# Editing a minibinder against phosphoribosylpyrophosphate synthetase

Target, phosphoribosylpyrophosphate synthetase from Bacteroidota: MYDYTTLSEAISGLQERGYTYDFNLRPDCLHCPELDRQLSPDEFTITETYRFEGMSNPDDNAVVYGIASNDGLKGTFVDAYGTYADTVSEQMIQKLNFRR

Starting minibinder, 68 residues: MFADEELNRLFKQFVRASNQGDEDLAKDIVREFRRLVRRGEGDPARARIYLREMRMTRPELKPLILLQ

Structure prediction before any mutation:
């Protein structure tokens, strides 16, 4: 549906579609600091995913997720360079589909 | 607030300011982002990704983004 060249373009497109809140990764939830709200894995869905690789360094990966909560919150979670998986619950790993 | 979360927040605000055409806000965000990076705040690899994205998003701000 959407074809973005850069992480910034993907974030911009998501924001234009209403994904304006910020979500940060926590061990067992996503946290929205703007609303002081936590979403457990069963309280949100990933509606859109965009992945980007670094041109000169493939370890410079980034991904942005469009997140929609069950009660209508929409925002983005940006995972630049990757996640330190030893601090994330198994349910969150599976929900976010963390692969290699 | 963790430093990597603050860098991420500033980057998203930069994208938002750029979409709104608010050049003064975008410049202020770049200055704050660089201040944190110069202090050694956050993961350098993540900061490098964000700085490259800022240069691609607003090329006219390269002199400000590249200042040390």
């Amino acid at each position: 549906m959407y074809d973005y060249t850069t992480l910034s373009e993907a974030i911009s497109g998501l924001q234009e579609r209403g994904y304006t809140y910020d979500f940060n990764l926590r061990p067992d939830c996503l946290h929205c600091p703007e609303l002081d709200r936590q979403l457990s894995p069963d309280e949100f869905t990933i509606t859109e995913t965009y992945r980007f690789e670094g041109m000169s360094n493939p370890d410079d990966n980034a991904v942005v997720y469009g997140i929609a909560s069950n009660d209508g919150l929409k925002g983005t979670f940006v995972d630049a360079y990757g996640t330190y998986a030893d601090t994330v619950s198994e349910q969150m790993i599976q929900k976010l589909n963390f692969r290699r | 607030m963790f430093a990597d979360e603050e860098l991420n927040r500033l980057f998203k605000q930069f994208v938002r300011a750029s979409n709104q055409g608010d050049e003064d806000l975008a410049k202020d965000i770049v200055r704050e982002f660089r201040r944190l990076v110069r202090r050694g705040e956050g993961d350098p690899a993540r900061a490098r990704i964000y700085l490259r994205e800022m240069r691609m998003t607003r090329p006219e701000l390269k002199p400000l983004i590249l200042l040390q």

The target site combined nonpolar side chains (L7, I11, V78, A80), serines (S8, S12) and acids (D22, D60). The binder lay across it with helices 1 and 3. All structures and outcomes came from prediction, and none was confirmed by experiment. Each mutant was built from and compared with the template, the best design so far.

## R46->D, R52->S and E53->L

This mutant was computed to be strongly unfavorable. R46 had hydrogen-bonded to the target backbone at A80 and G82, and E53 to target L7 and S8, while R52 was peripheral. Losing those bonds may have mattered, but the mutant could not be placed reliably.

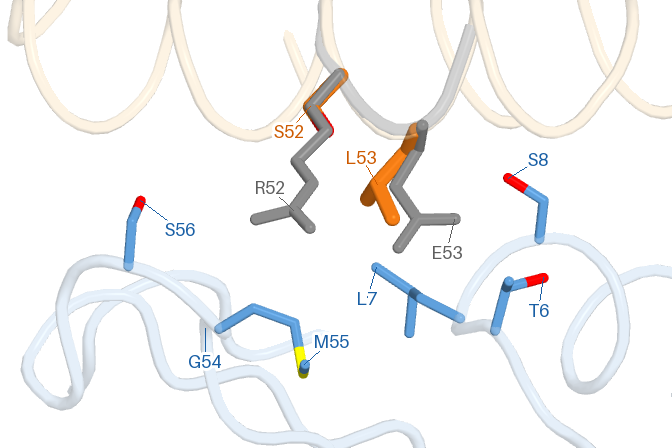
E53->L and R52->S laid onto the template's pose near target L7, S8 and G54, with old side chains gray, new ones orange and target residues blue. Only one of the repeated predictions is pictured each time, with dashes for its possible hydrogen bonds; the text goes by what most predictions agree on, which may be fewer bonds.

## E5->K, A45->Y and R48->P

The computed effect was again very unfavorable, and the binding mode was uncertain. E5 and R48 had formed salt bridges with target R26 and D60, respectively, and A45 had rested against target Y81. Charge reversal, added bulk or a proline in helix 3 could each have been responsible.

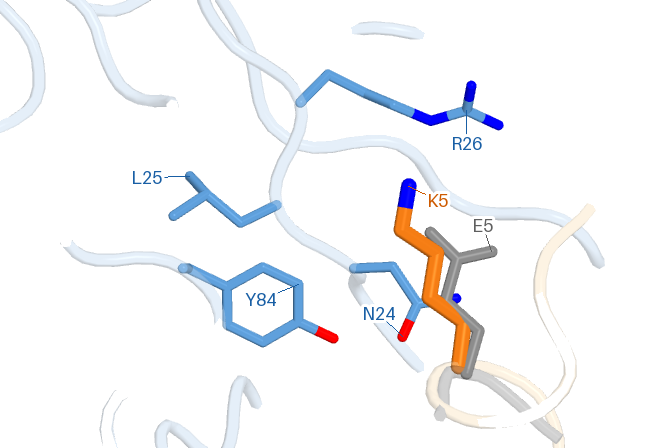
E5->K beside target N24 and R26.

## E5->D, F11->Q and I49->L

These edits were computed to be highly unfavorable, leaving no dependable model of the complex. Aspartate shortened the acid that had reached target R26, glutamine made the residue facing target L7 and I11 polar, and leucine reshaped the one against target A80 and Y81. Their effects could not be separated.

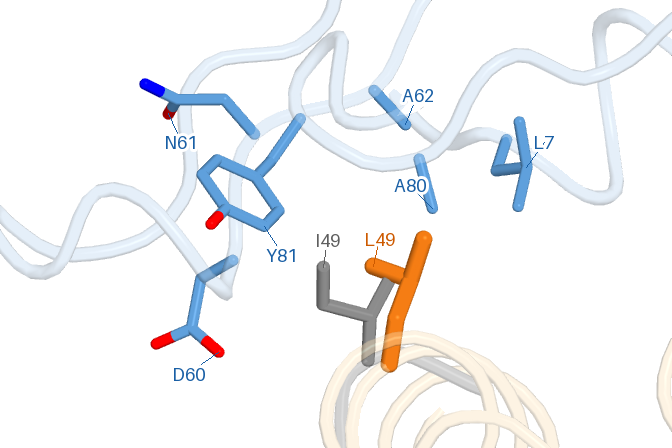
I49->L near target D60, A80 and Y81.

## V15->I, I29->L and L51->S

Computed to be favorable, this mutant became the template. I15 met target S8, I11 and S12 as valine had, and its extra carbon may have filled the space better. Positions 29 and 51 had no lasting target contact, though they could have acted through the fold. Elsewhere, N8 gained a hydrogen bond to target N24, and D43 lost one to target Y84.

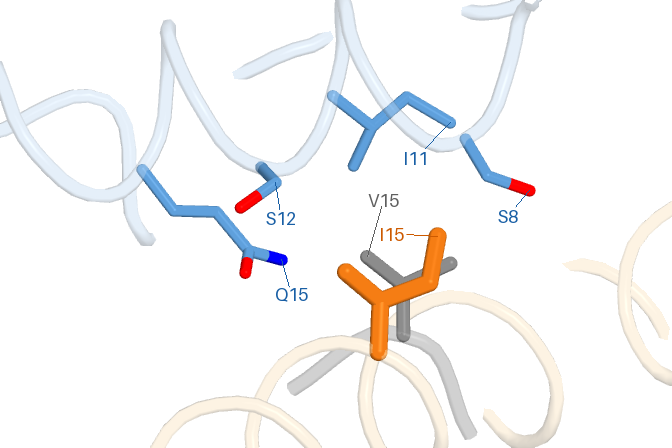
V15->I against target S8, I11 and S12.

## F11->L and R52->E

The pair was computed to be neutral and was not kept. Leucine only grazed target L7 and I11, where phenylalanine had packed, and E52 gave up the salt bridge that R52 made with target D60 in this template. Neither contact appeared essential.

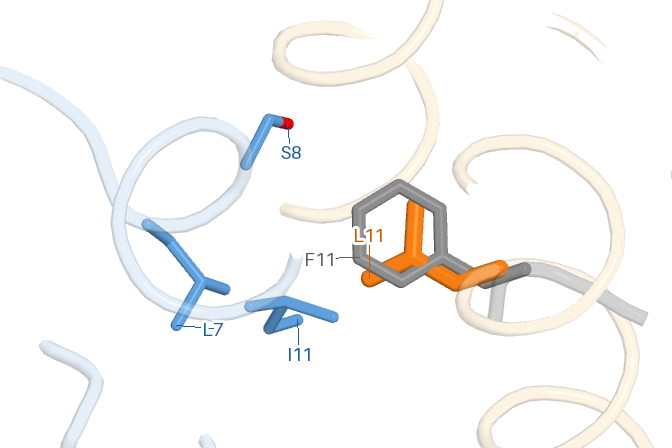
F11->L beside target L7 and I11.

## D4->N and A45->V

The computed outcome was favorable, and both edits were carried forward. N4 lost the aspartate's hydrogen bond to target Y84, while V45, like alanine, only brushed target D59, D60 and Y81. The contacts did not explain the gain.

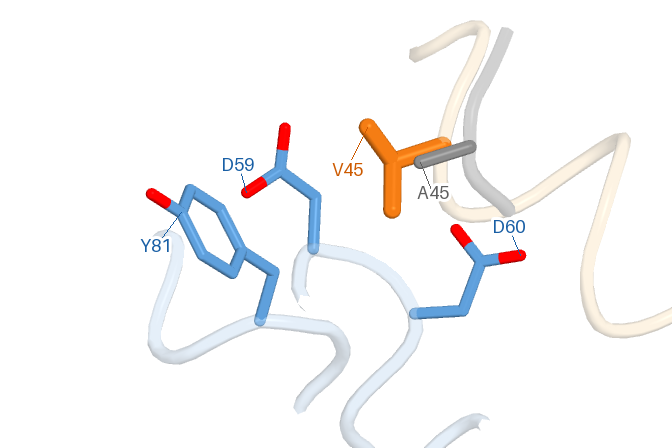
A45->V near target D59, D60 and Y81.

## N8->T, F11->L and Y50->F

This combination was computed to be favorable and replaced the template. T8 traded a hydrogen bond with target N24 for packing against target V78. The ring at 50, now without its hydroxyl, shifted from target L7 and V78 to V78 and A80, and R46 gained a salt bridge with target D79. L11 again made only light contact. A better nonpolar fit around target V78 was a plausible cause, although no edit was isolated.

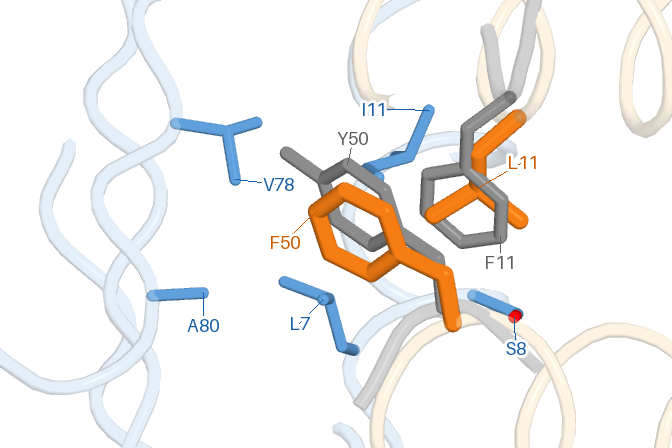
Y50->F and F11->L near target L7, I11, V78 and A80.

## F2->S

On its own, this edit was computed to be favorable, and it entered the template. Neither side chain held a stable target contact, but neighboring M1 now lay against target P33. Serine may have let the N-terminus settle differently.

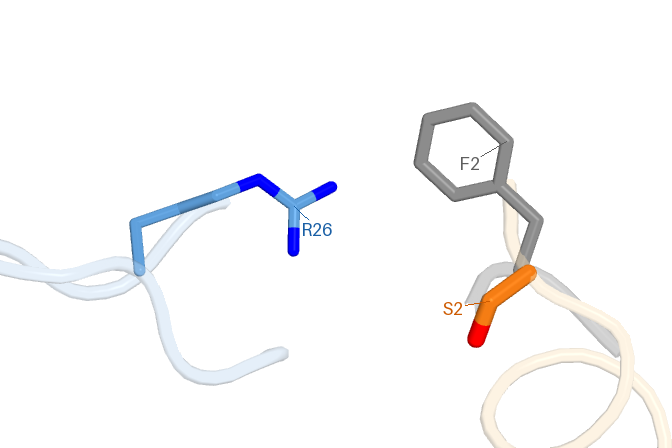
F2->S with target R26.

## K12->L, I15->E and R46->L

A strongly unfavorable effect was computed, and the binder's position became uncertain. K12 had paired with target D22 and hydrogen-bonded to target T76, and R46 had paired with target D79. Leucine side chains can do none of this. Glutamate also put a charge where I15 had packed against target I11, probably adding to the cost.

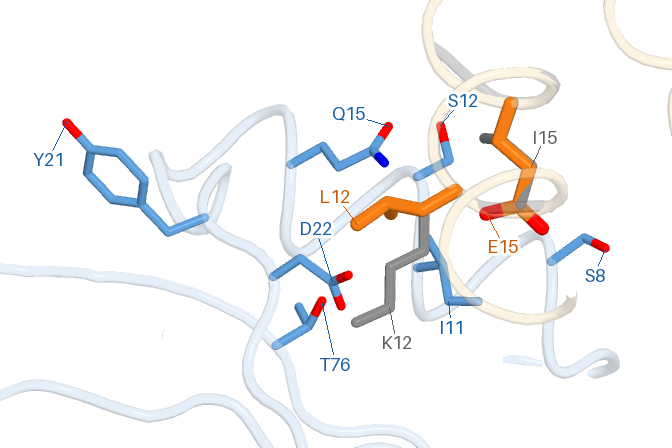
K12->L and I15->E laid onto the template's pose near target I11, D22 and T76.

## I15->T, R52->H and E53->S

Together these were computed to be very unfavorable. T15 no longer packed against target S8, and H52 lost the salt bridge to target D60. S53 still hydrogen-bonded to target S8 but lacked glutamate's packing against target L7 and S8. Because an earlier mutant had tolerated losing R52, thinner packing at 15 and 53 seemed the likelier cause.

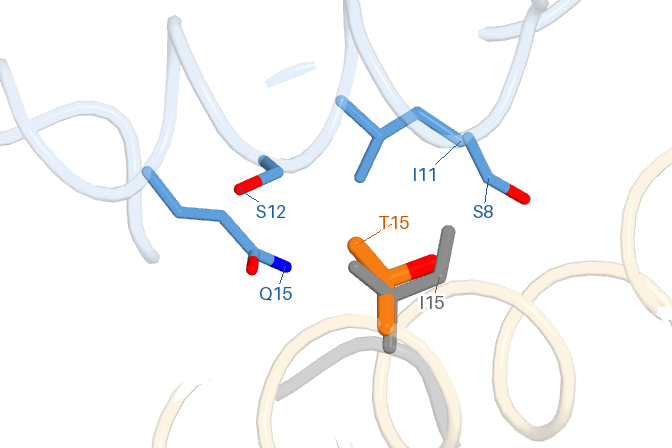
I15->T beside target S8, I11 and S12.

## K12->R and I15->L

This mutant was computed to be highly unfavorable, although both edits were conservative. R12 kept the bonds to target D22 and T76 and added one to the backbone of target F23, but lost contact with target V78. L15 no longer reached target S12. Shape seemed to matter here beyond charge and hydrophobicity.

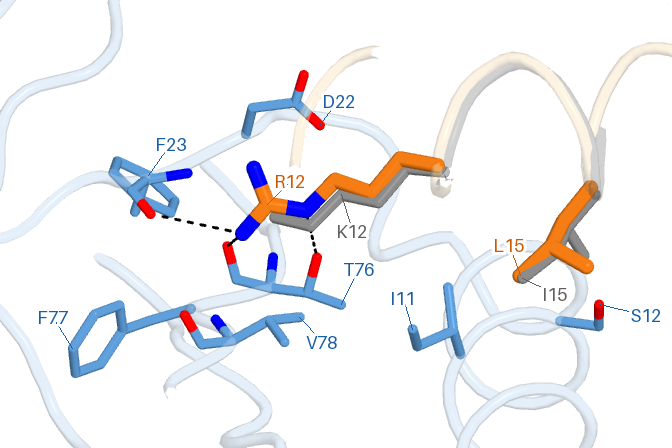
K12->R and I15->L near target S12, D22, F23 and V78.

## N19->S, R46->Y and T57->V

The computed result was essentially unchanged, so the template stayed. S19 and V57 lost hydrogen bonds to target S12 and S8, respectively. Y46 replaced the salt bridge to target D79 with a hydrogen bond and packed against target A80 and T83. Either the lost bonds mattered little or tyrosine compensated for them.

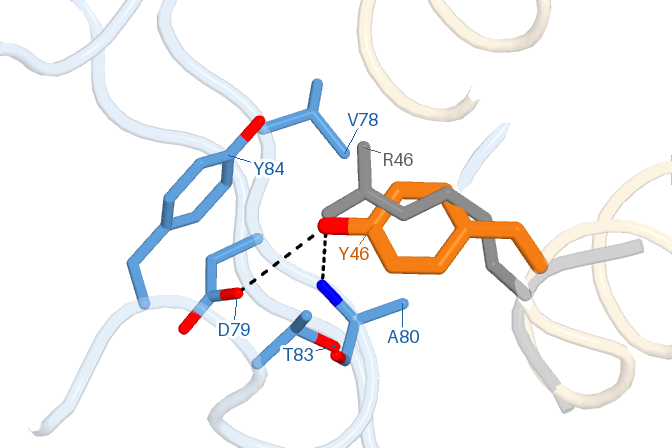
R46->Y near target D79, A80 and T83.

## F50->I

This single edit was computed to be strongly unfavorable. F50 had spanned target L7, V78 and A80, whereas isoleucine made no persistent contact, and V45 also lost its packing against target Y81. The shorter, branched side chain apparently could not reach the patch that the ring covered.

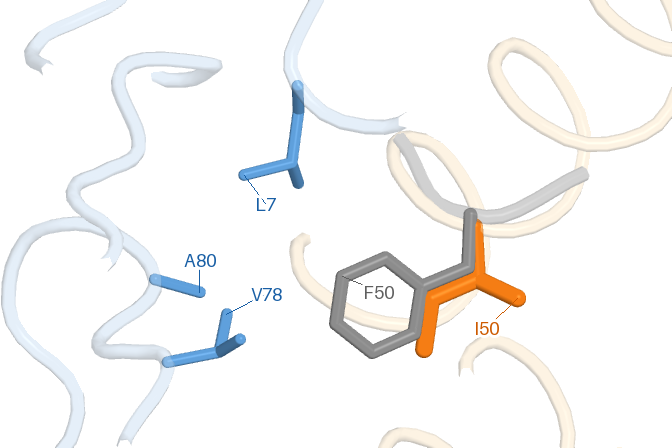
F50->I facing target L7, V78 and A80.

## L11->I, R46->K and R48->K

The computed effect was highly unfavorable. K48 preserved the salt bridge to target D60, but K46 lost the one to target D79 and only skimmed target V78 and A80. Position 11 lost its faint contacts. Lysine may have been a poor substitute for arginine's broad guanidinium group at 46, though the other edits could have contributed.

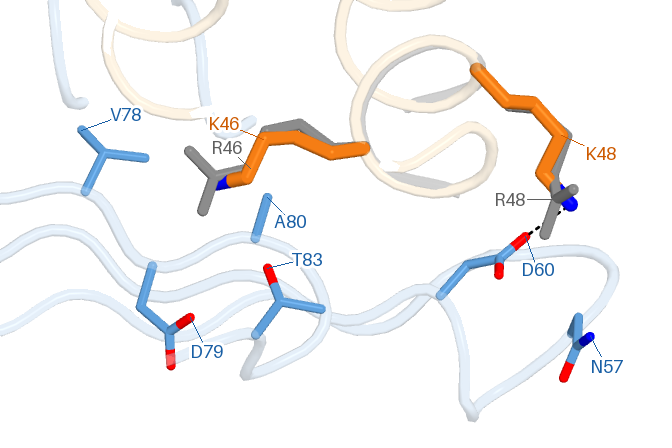
R46->K and R48->K near target D60, D79 and A80.

## R16->Y, D43->K and R46->W

These edits were computed to be very unfavorable. Y16 left target T20, and K43 gained a backbone hydrogen bond on target T83. W46 packed along target V78 to A80 without the salt bridge. T8, V45 and F50 each lost a packing contact, suggesting that the new side chains had disturbed the surrounding fit.

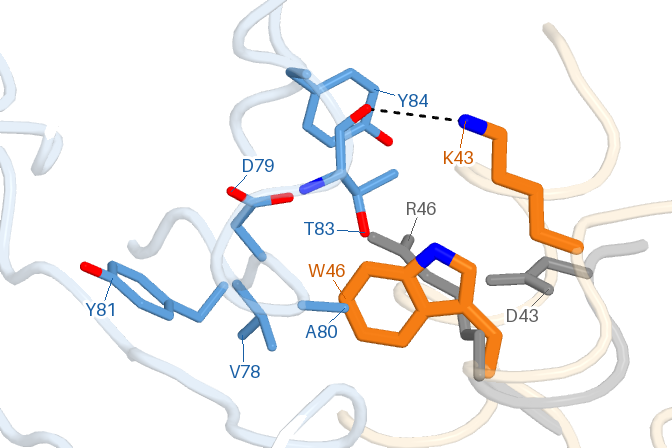
R46->W and D43->K near target D79, A80 and T83.

## L11->V, V45->A and R48->S

A large unfavorable change was computed. A45 still met target Y81, but V11 lost touch with the target and S48 gave up the salt bridge to target D60. R46 also parted from target D79, and F50 from target L7, so the smaller residues may have loosened the seating of helix 3.

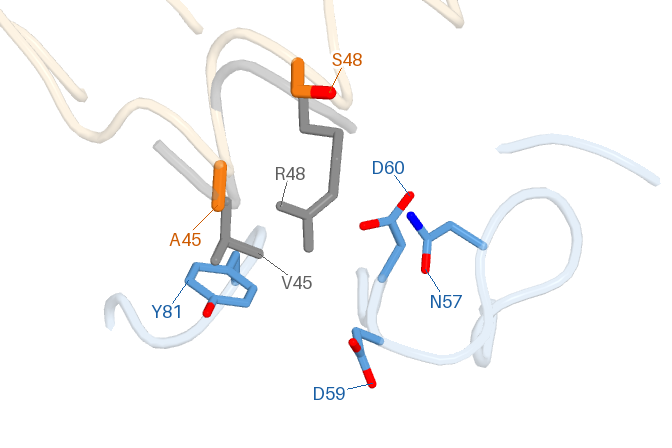
V45->A and R48->S near target D60 and Y81.

## R16->H

This edit was computed to be neutral and was not adopted. Arginine had rested against target T20, while histidine only grazed target Q15. That packing apparently contributed little.

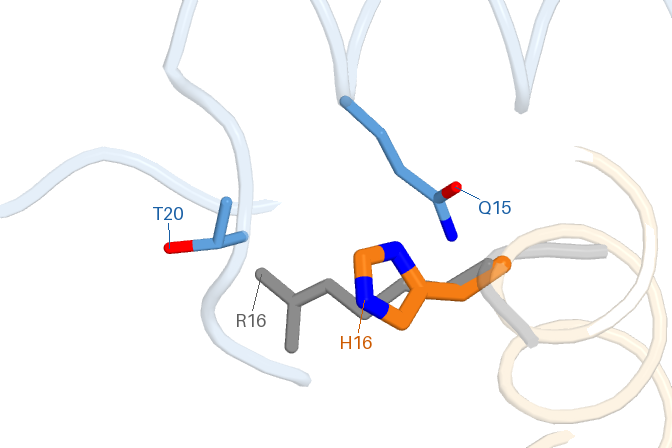
R16->H near target Q15 and T20.

## The final design and the target's preferences

The best design was the template that followed F2->S: MSANEELTRLLKQFIRASNQGDEDLAKDLVREFRRLVRRGEGDPVRARIFSREMRMTRPELKPLILLQ

It carried F2->S, D4->N, N8->T, F11->L, V15->I, I29->L, A45->V, Y50->F and L51->S. It was computed to be far more favorable than the start, with a confidently predicted interface.

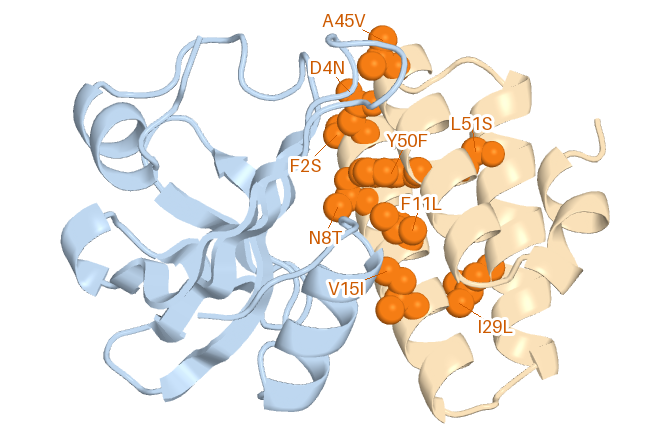
The final complex, with the target pale blue, the binder pale orange and side chains that differ from the start as orange spheres.

The predictions favored a nonpolar center bordered by complementary charges. The clearest evidence was at binder position 50, where phenylalanine covered target L7, V78 and A80 and isoleucine could not replace it. Grouped edits pointed, less directly, to isoleucine at 15 against the target helix, glutamate at 53 against target L7 and S8, and lysine at 12 between target D22, T76 and V78. They also supported arginine at 46 for target D79, with tyrosine tolerated in one combination, and a positive charge at 48 for target D60. E5, T8 and V45 added contacts with target R26, V78 and Y81, respectively.

Binder positions 16, 19, 52 and 57 appeared more forgiving, and position 11 accepted phenylalanine or leucine. The predictions argued against losing the ring at 50 and against combinations that removed the charges at 5, 12 or 48, reshaped I15, shortened E53 or put proline in helix 3. Even substitutions of similar chemistry could be costly when they gave up the reach and shape that fitted this surface.